# Side-chain swaps in a minibinder for leucine-responsive regulatory protein

Target, leucine-responsive regulatory protein from Alphaproteobacteria: MLDSTDTRLLSALQKDAHLTAHQLGEMLNLSPSQAGRRRQRLEAEGYITGYAARLDPLKLGLQVQGFIQVHLGTHGPEQSASFARMVDTRPEITSAWTMTGEADYLLHVYCDDLSALNRLLHQVILPHPAVARVHSQIVMDQLKRDAPLPT

Starting binder, 70 residues: SGLNKIVEDIRKEAERKGLDDFQIAMKYIEEFRKYSTEEAKEIRRRLKRMPPTSFIALGITAVEEVLRKR

Modelled complex:
Amino acid sequence: MLDSTDTRLLSALQKDAHLTAHQLGEMLNLSPSQAGRRRQRLEAEGYITGYAARLDPLKLGLQVQGFIQVHLGTHGPEQSASFARMVDTRPEITSAWTMTGEADYLLHVYCDDLSALNRLLHQVILPHPAVARVHSQIVMDQLKRDAPLPT
Amino acid sequence: SGLNKIVEDIRKEAERKGLDDFQIAMKYIEEFRKYSTEEAKEIRRRLKRMPPTSFIALGITAVEEVLRKR
């Protein structure tokens, strides 16, 4: 169960994961040991799932960001699992969701360029036996990125 | 102008064939490869001054890829 100090700690960490126990204690009116124990408990309980660097895709040469809607034609558990395993193998696919509505999957992808996206679509996704069709969208501008979850 | 005709021709084909964003971008690439590097740079400048619709953004993405590959 989260109390108000826990939610303030989570809010602060989402903005700066490098905060020390001393800094958290000062912000939350806790001792460093109290802040540290709260952080450790929130990690152990799974509220904090991990820490990772955020990178600029354009500086990495990833010129194309897109979303691919995938419609499966054959819908057995074996084909869905096969498709999910294929998705998991592709570093270009940074997120994937099963979806309500018309499409079965939504894939979030980063590619070097349109040629790389073409290869992903035609050499990887469309050839998969489960896939009936795709519908791709290319991101024009990402107006908001990595905003903290509301707490 | 010739760029406005290119954009409108691709728009009509996209509507007729139900092309998605990727397919539209590839149509733009096919057309823009016909131009010299200096002409493609001018196309890029003109596209960037047009209203920033998704259809124009796909053209910008395409001409930038053409220029990057040279």

The site on the target combines a helical stretch (Leu114, Ser115, Leu117, Asn118, Arg119, Leu121), strands (Gln63, Val64, Val134 through Ile138) and loop residues (Asp113, Met140, Asp141). Every structure and binding outcome here is computed, with nothing measured.

Each variant is built on, and compared with, the best design so far, called the template. Swaps are always in the binder, and target residues are labelled as such.

## 1. Phe22→Leu

Q: Phe22 sits in helix 2 of the starting binder, which cannot be reliably placed on the target. What's the verdict on Phe22→Leu?

A: Favourable: predicted binding improves greatly. Leu22 nestles against target Leu117, Asn118, Leu121 and Ile138. This largely hydrophobic patch probably accommodates leucine more easily than a broad, rigid ring. The variant becomes the template.

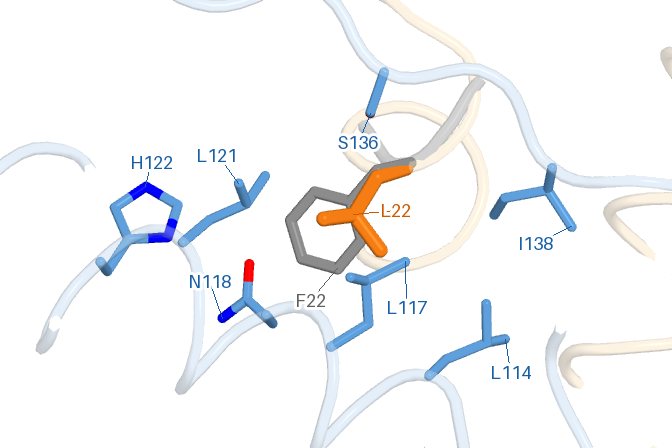
Phe22→Leu, with the old side chain gray, the new one orange and target residues, including Leu117, Asn118, Leu121 and Ile138, blue. Dashes in these pictures mark polar contacts in a single prediction; the text follows the consensus of the predictions, so the two can differ.

## 2. Ala57→Arg and Thr61→Met

Q: In helix 4, Ala57 touches target Met140 and Thr61 touches target Leu114. Do Ala57→Arg and Thr61→Met leave binding intact?

A: Yes, and they are predicted to improve it. Arg57 keeps its contact and adds a salt bridge to target Asp141, while Met61 spans target Leu114 and Ile138. Binder Lys69 also comes near the like-charged target Arg119. The salt bridge and wider hydrophobic coverage may both help, but their shares cannot be separated. Both swaps join the template.

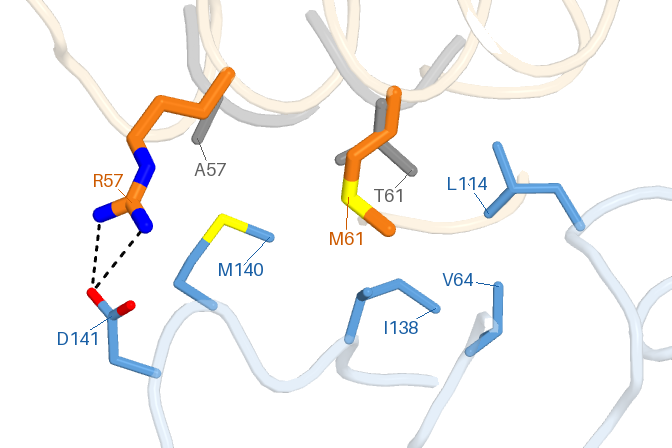
Ala57→Arg and Thr61→Met beside target Leu114, Ile138, Met140 and Asp141.

## 3. Gln23→Glu and Tyr35→Phe

Q: Gln23 in helix 2 and Tyr35 in a loop make no lasting target contact. True or false: Gln23→Glu with Tyr35→Phe changes binding very little.

A: True, in the prediction. Neither replacement engages the target, which likely explains why adding a charge and removing a hydroxyl matter so little. The template stays.

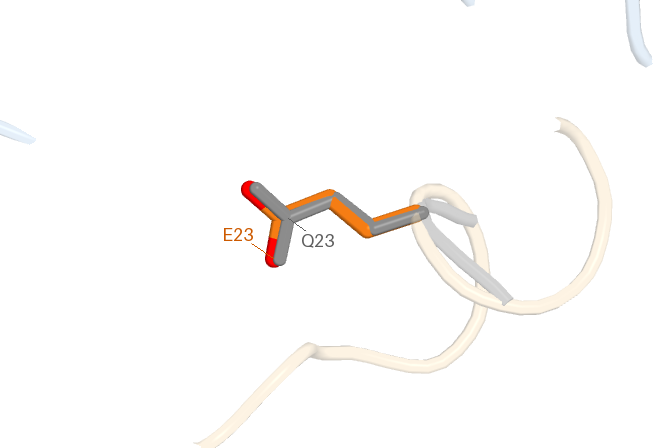
Gln23→Glu, with no target residue near enough to draw.

## 4. Met26→Arg

Q: Met26 in helix 2 lies against target Leu114, Ser115 and Asn118. What's the verdict on Met26→Arg?

A: Unfavourable, with much weaker predicted binding. Arg26 touches and hydrogen-bonds to target Asn118 but loses the other partners. A hydrogen bond seems poor compensation for giving up nonpolar cover over target Leu114. The template keeps Met26.

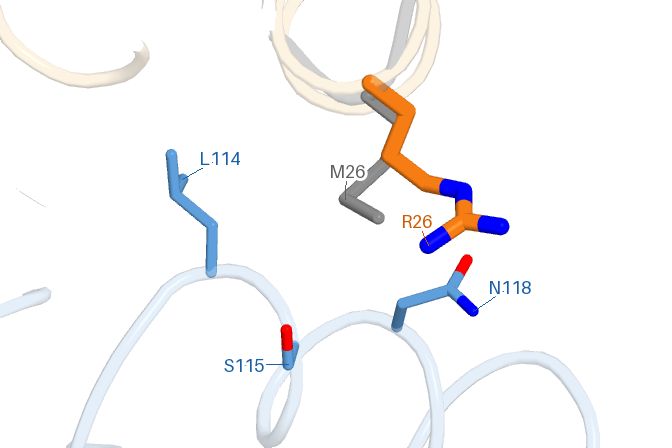
Met26→Arg beside target Leu114, Ser115 and Asn118.

## 5. Arg68→Asn

Q: Arg68 in helix 4 rests on target Gln63. Does Arg68→Asn leave binding intact?

A: Yes, predicted binding is essentially untouched. The shorter Asn68 has no regular partner, and binder Lys69 no longer sits near target Arg119. Either the lost contact is worth little or reduced repulsion offsets it. The template is unchanged.

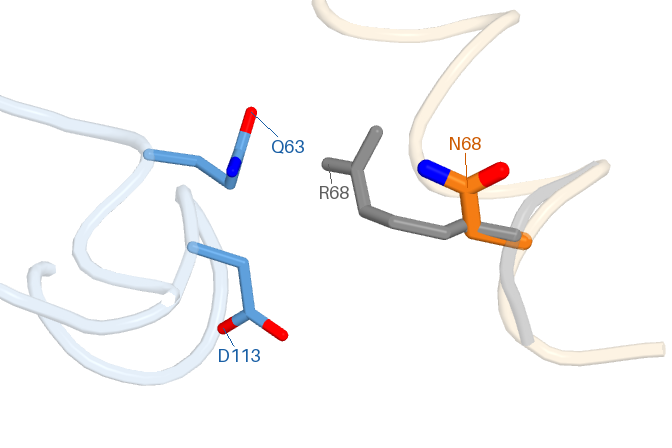
Arg68→Asn near target Gln63 and Asp113.

## 6. Arg57→Ala and Glu65→Asp

Q: In helix 4, Arg57 meets target Met140 and Asp141. Glu65 lies against the like-charged target Asp113 and target Leu114, hydrogen-bonding to the target backbone at Leu114 and Ser115 and to that serine's side chain. True or false: Arg57→Ala with Glu65→Asp changes binding very little.

A: False; modelled binding deteriorates sharply. Ala57 loses the salt bridge, and Asp65 loses the bonds to target Ser115. Binder Met61 shifts from target Leu114 to Met140, and new hydrogen bonds to target Ser136 and Gln63 do not rescue the variant. Either shortened side chain could be responsible, and neither is kept.

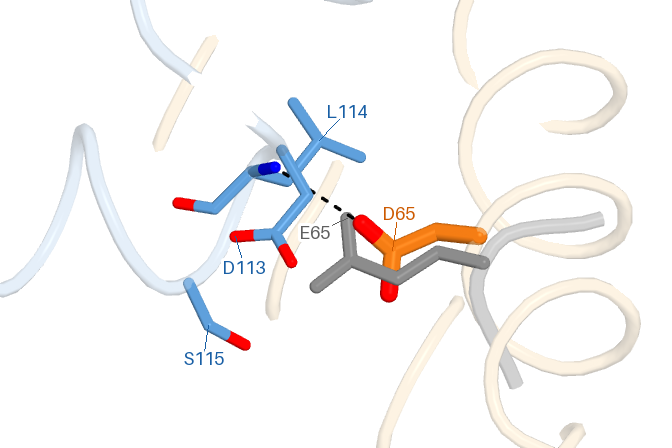
Glu65→Asp beside target Asp113, Leu114 and Ser115.

## 7. Glu65→Lys

Q: Glu65 hydrogen-bonds to target Leu114 and Ser115 while sitting near the negative target Asp113. What's the verdict on Glu65→Lys?

A: Unfavourable, with far weaker computed binding. The binder no longer has a reliable placement. Lysine might seem a natural partner for aspartate, but it cannot accept hydrogen bonds from the backbone NH groups exposed at the start of a helix. Those bonds probably outweigh the neighbouring charge. Glu65 stays.

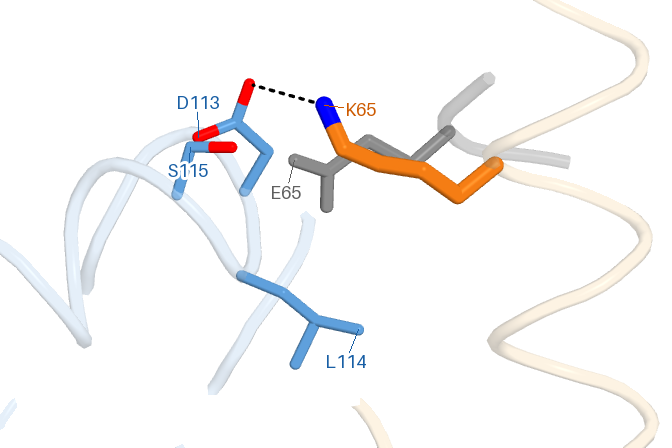
Glu65→Lys with target Asp113, Leu114 and Ser115.

## 8. Arg33→Lys

Q: Arg33 in helix 2 only grazes target Ser115. Does Arg33→Lys leave binding intact?

A: Yes, expected binding is about the same. Lys33 makes no persistent contact, but it preserves the positive charge, and there is apparently little to lose here. The template keeps Arg33.

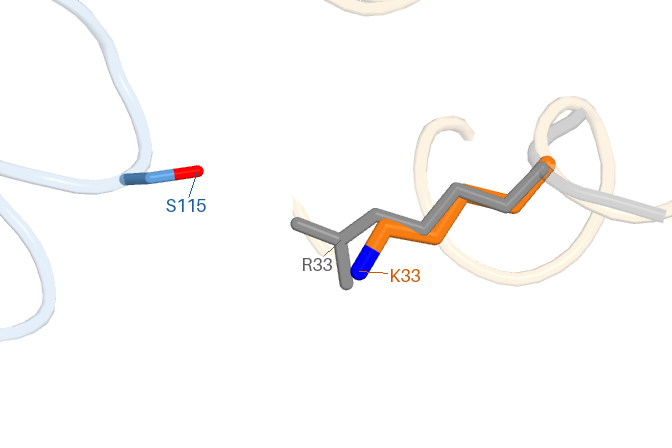
Arg33→Lys near target Ser115.

## 9. Ile29→Trp and Glu65→Asn

Q: Ile29 in helix 2 touches target Leu114, whose backbone bonds to binder Glu65. True or false: Ile29→Trp with Glu65→Asn changes binding very little.

A: False; predicted binding falls steeply. No dependable arrangement of the complex emerges, so new contacts cannot be read. Tryptophan may crowd the interface, and the shorter, neutral asparagine may miss glutamate's hydrogen bonds, but neither effect is isolated. Both swaps are dropped.

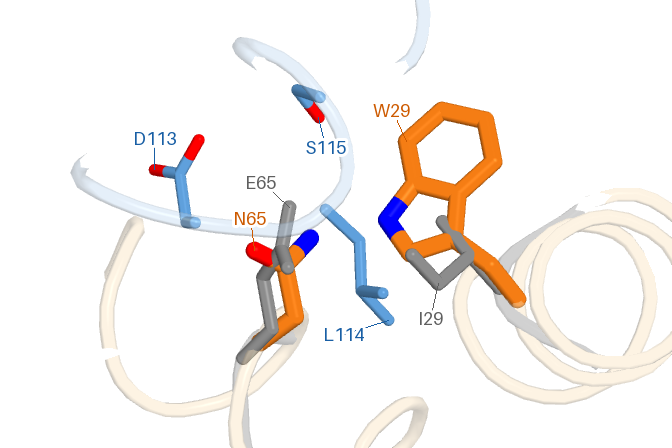
Ile29→Trp and Glu65→Asn around target Asp113, Leu114 and Ser115.

## 10. Ile29→Gln

Q: Ile29 offers target Leu114 a branched, nonpolar surface. What's the verdict on Ile29→Gln?

A: Unfavourable, with weaker predicted binding. Gln29 merely brushes target Leu114 and Ser115. Its polar amide is probably a poorer companion for leucine than a hydrocarbon side chain is. The template retains Ile29.

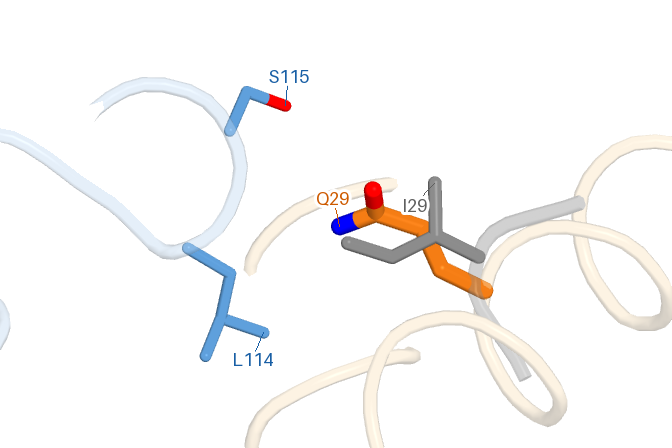
Ile29→Gln beside target Leu114 and Ser115.

## 11. Ser54→Asp

Q: Ser54 in helix 4 has no consistent partner on the target. Does Ser54→Asp leave binding intact?

A: Yes, and it improves modelled binding. Asp54 now leans against target Met140. The added contact may help, though with no new salt bridge or hydrogen bond from Asp54, the contacts do not explain why an acid suits this spot. The swap enters the template.

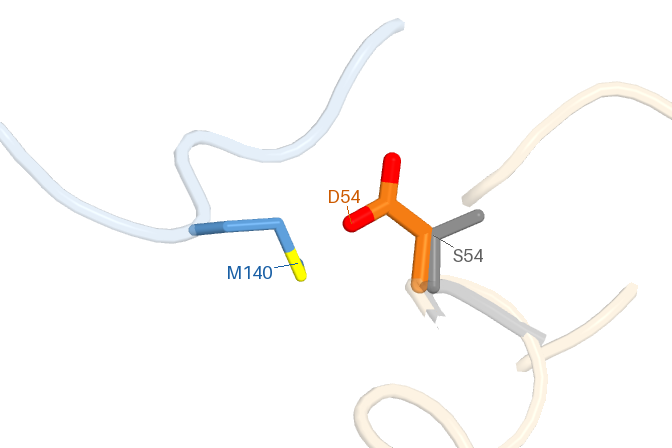
Ser54→Asp beside target Met140.

## 12. Arg16→Glu and Met50→Lys

Q: Neither Arg16 in helix 1 nor Met50 in a loop holds a target contact. True or false: Arg16→Glu with Met50→Lys changes binding very little.

A: True, as computed. Both new residues also stay off the interface, presumably leaving their altered charges with little influence. The template does not change.

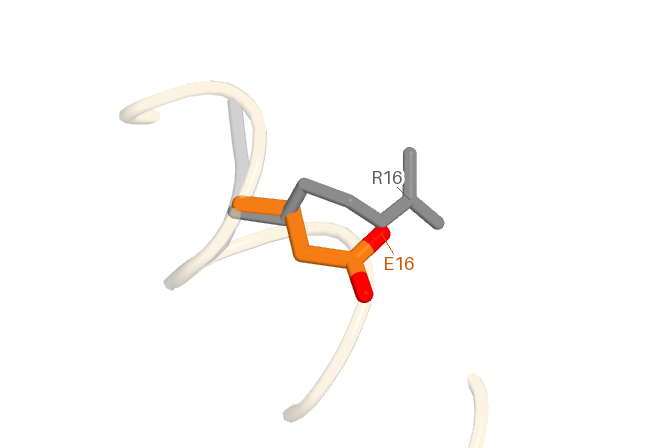
Arg16→Glu, with no target residue within drawing range.

## 13. Ile29→Met

Q: Ile29 in helix 2 sits against target Leu114. What's the verdict on Ile29→Met?

A: Neutral. Predicted binding is essentially unchanged. Met29 maintains the contact, although binder Met26 slips away from target Ser115. Set beside the similarly sized glutamine, methionine suggests that nonpolar character matters more here than exact shape. Ile29 remains in the template.

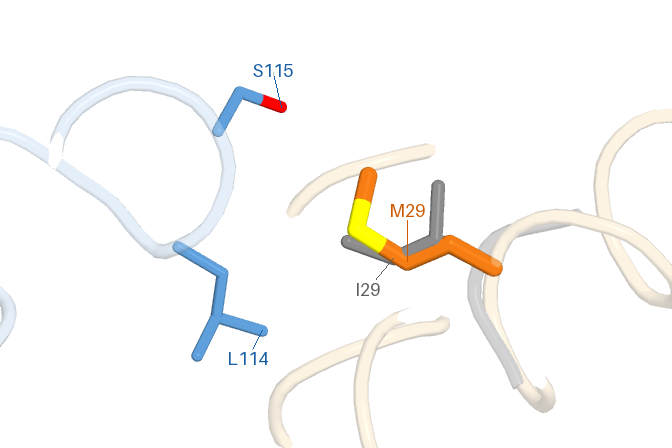
Ile29→Met with target Leu114 and Ser115.

## 14. Met61→Phe

Q: Met61 in helix 4 bridges target Leu114 and Ile138. Does Met61→Phe leave binding intact?

A: No, it impairs predicted binding. Phe61 touches target Ile138 and Met140 but abandons target Leu114, and binder Asp54 loses its contact with target Met140. The stiff ring seems unable to follow the surface as flexible methionine does. Met61 stays.

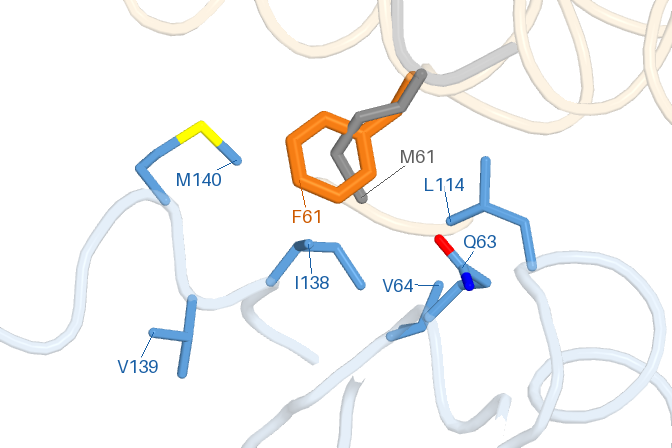
Met61→Phe among target Val64, Leu114, Ile138 and Met140.

## 15. Asp20→Met and Glu65→Asp

Q: Loop residue Asp20 touches target His135 and Ser136, hydrogen-bonding to the latter's backbone, while Glu65 bonds to target Leu114 and Ser115. True or false: Asp20→Met with Glu65→Asp changes binding very little.

A: False; expected binding deteriorates greatly. Met20 retains only target His135, and Asp65 again misses target Ser115. Binder Asp21 loses its contact with target Gln137 and its backbone bond to target Ile138, from which binder Leu58 also separates. Polar anchors appear to loosen in both regions, so neither swap takes sole blame. The template stands.

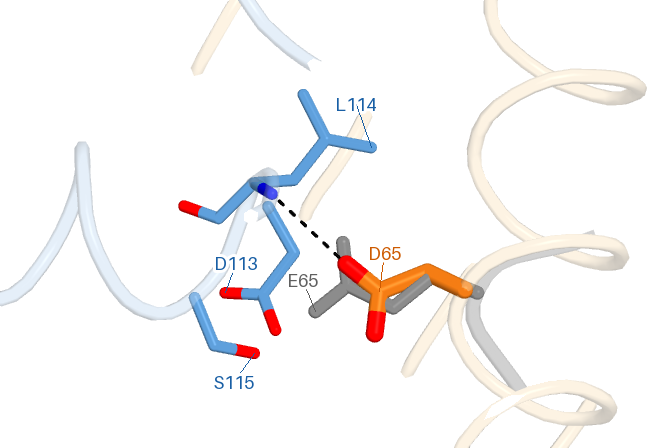
Glu65→Asp near target Asp113, Leu114 and Ser115.

## 16. Leu22→Gln and Leu58→Phe

Q: Leu22 contacts target Leu117, Asn118 and Leu121, and Leu58 in helix 4 contacts target Ile138. What's the verdict on Leu22→Gln with Leu58→Phe?

A: Unfavourable, with far weaker modelled binding. Gln22 keeps those neighbours and adds hydrogen bonds to target Asn118 and Ser136, binder Asp20 gains a bond to that serine, and Phe58 additionally reaches target Met140. However, binder Met26 loses target Leu114 and Ser115. Burying an amide among leucines, or wedging in a ring, may cost more than the extra contacts return. Neither swap is kept.

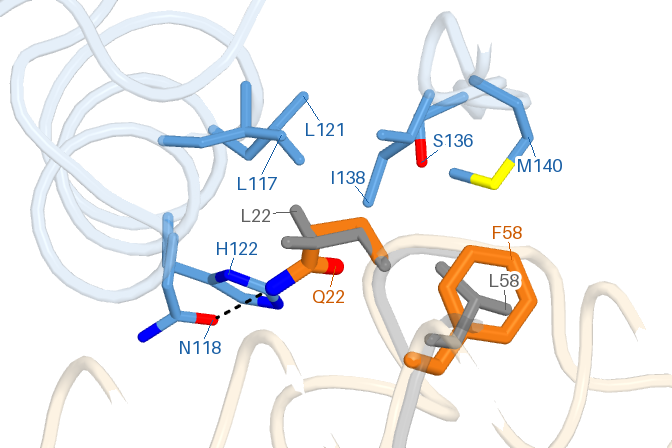
Leu22→Gln and Leu58→Phe with target Leu117, Asn118, Leu121, Ser136, Ile138 and Met140.

## 17. Arg68→Glu

Q: Arg68 lies against target Gln63 near the end of binder helix 4. Does Arg68→Glu leave binding intact?

A: Yes, computed binding hardly moves. Glu68 only skims target Gln63. Since positive, neutral and negative residues fare alike, this position probably contributes little. The template keeps Arg68.

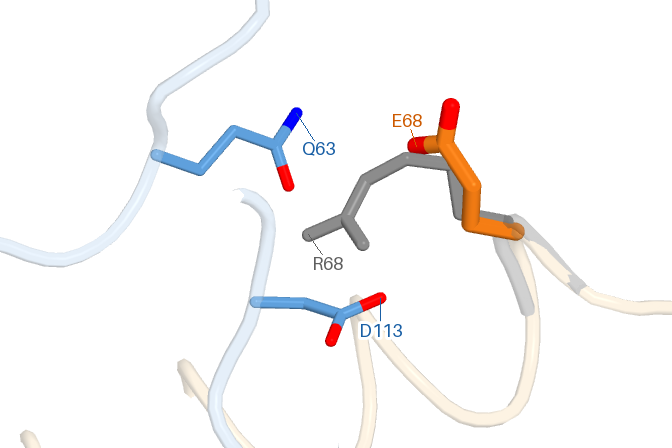
Arg68→Glu near target Gln63 and Asp113.

## 18. Leu22→Phe

Q: Leu22 in helix 2 sits among target Leu117, Asn118 and Leu121. True or false: compared with the template, Leu22→Phe changes binding very little.

A: False; predicted binding deteriorates severely. Phe22 touches the same residues, but its surroundings adjust. Binder Asp21 gains a backbone hydrogen bond with target Ser136, binder Met26 loses target Ser115, and binder Lys69 parts from target Arg119. The contacts alone do not explain so large a drop, though a poorly fitting ring would agree with variant 1. Leu22 stays.

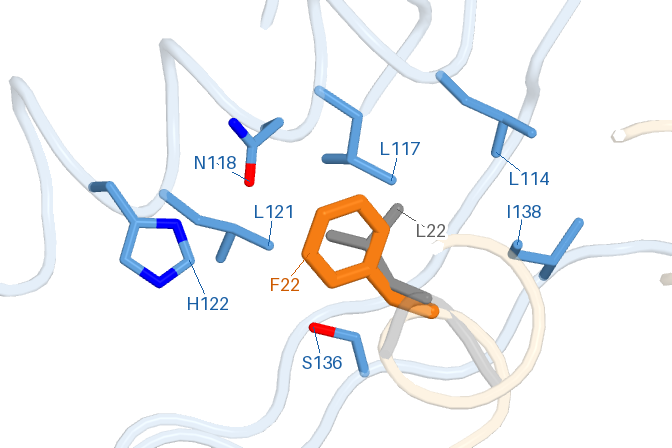
Leu22→Phe among target Leu117, Asn118, Leu121 and Ser136.

## What this target wants from a binder

The best design overall is variant 11, carrying Phe22→Leu, Ser54→Asp, Ala57→Arg and Thr61→Met. Its interface is modelled with confidence, and its predicted binding is far better than that of the start.

Its sequence: SGLNKIVEDIRKEAERKGLDDLQIAMKYIEEFRKYSTEEAKEIRRRLKRMPPTDFIRLGIMAVEEVLRKR

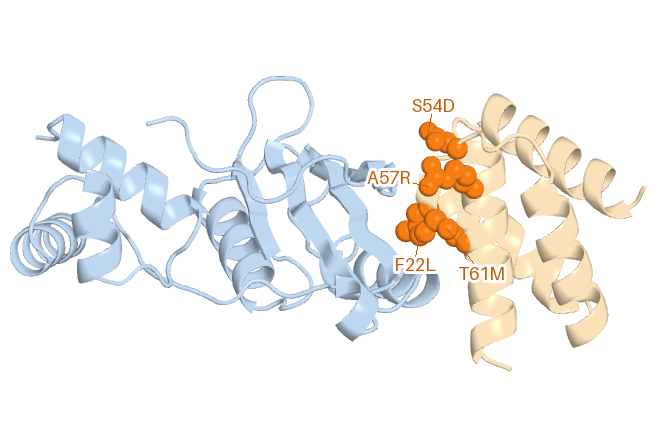
The whole final complex, with the target pale blue, the binder pale orange and side chains that differ from the start as orange spheres.

The predictions favour a nonpolar centre built from binder helices 2 and 4. That means leucine at 22 against target Leu117 and Leu121, and methionine at 26 with isoleucine or methionine at 29 over target Leu114. Flexible Met61 links target Leu114 to Ile138, with binder Ala25 and Leu58 completing the patch.

Around this centre, they favour polar groups with suitable reach. Binder Glu65, bonding to the start of the target helix, has the clearest support, and aspartate outperforms serine at 54. Binder Asp20 and Asp21 bond to the target strand's backbone, and binder Arg57 pairs with target Asp141, although none of these three is tested alone.

The predictions argue against phenylalanine at binder positions 22 and 61, arginine at 26, glutamine at 29 and lysine at 65. Shorter residues at 65 also look risky, though they appear only alongside other swaps. Binder positions 16, 23, 33, 35, 50 and 68 tolerate the swaps tried, making them the likeliest places to adjust other properties while preserving predicted binding.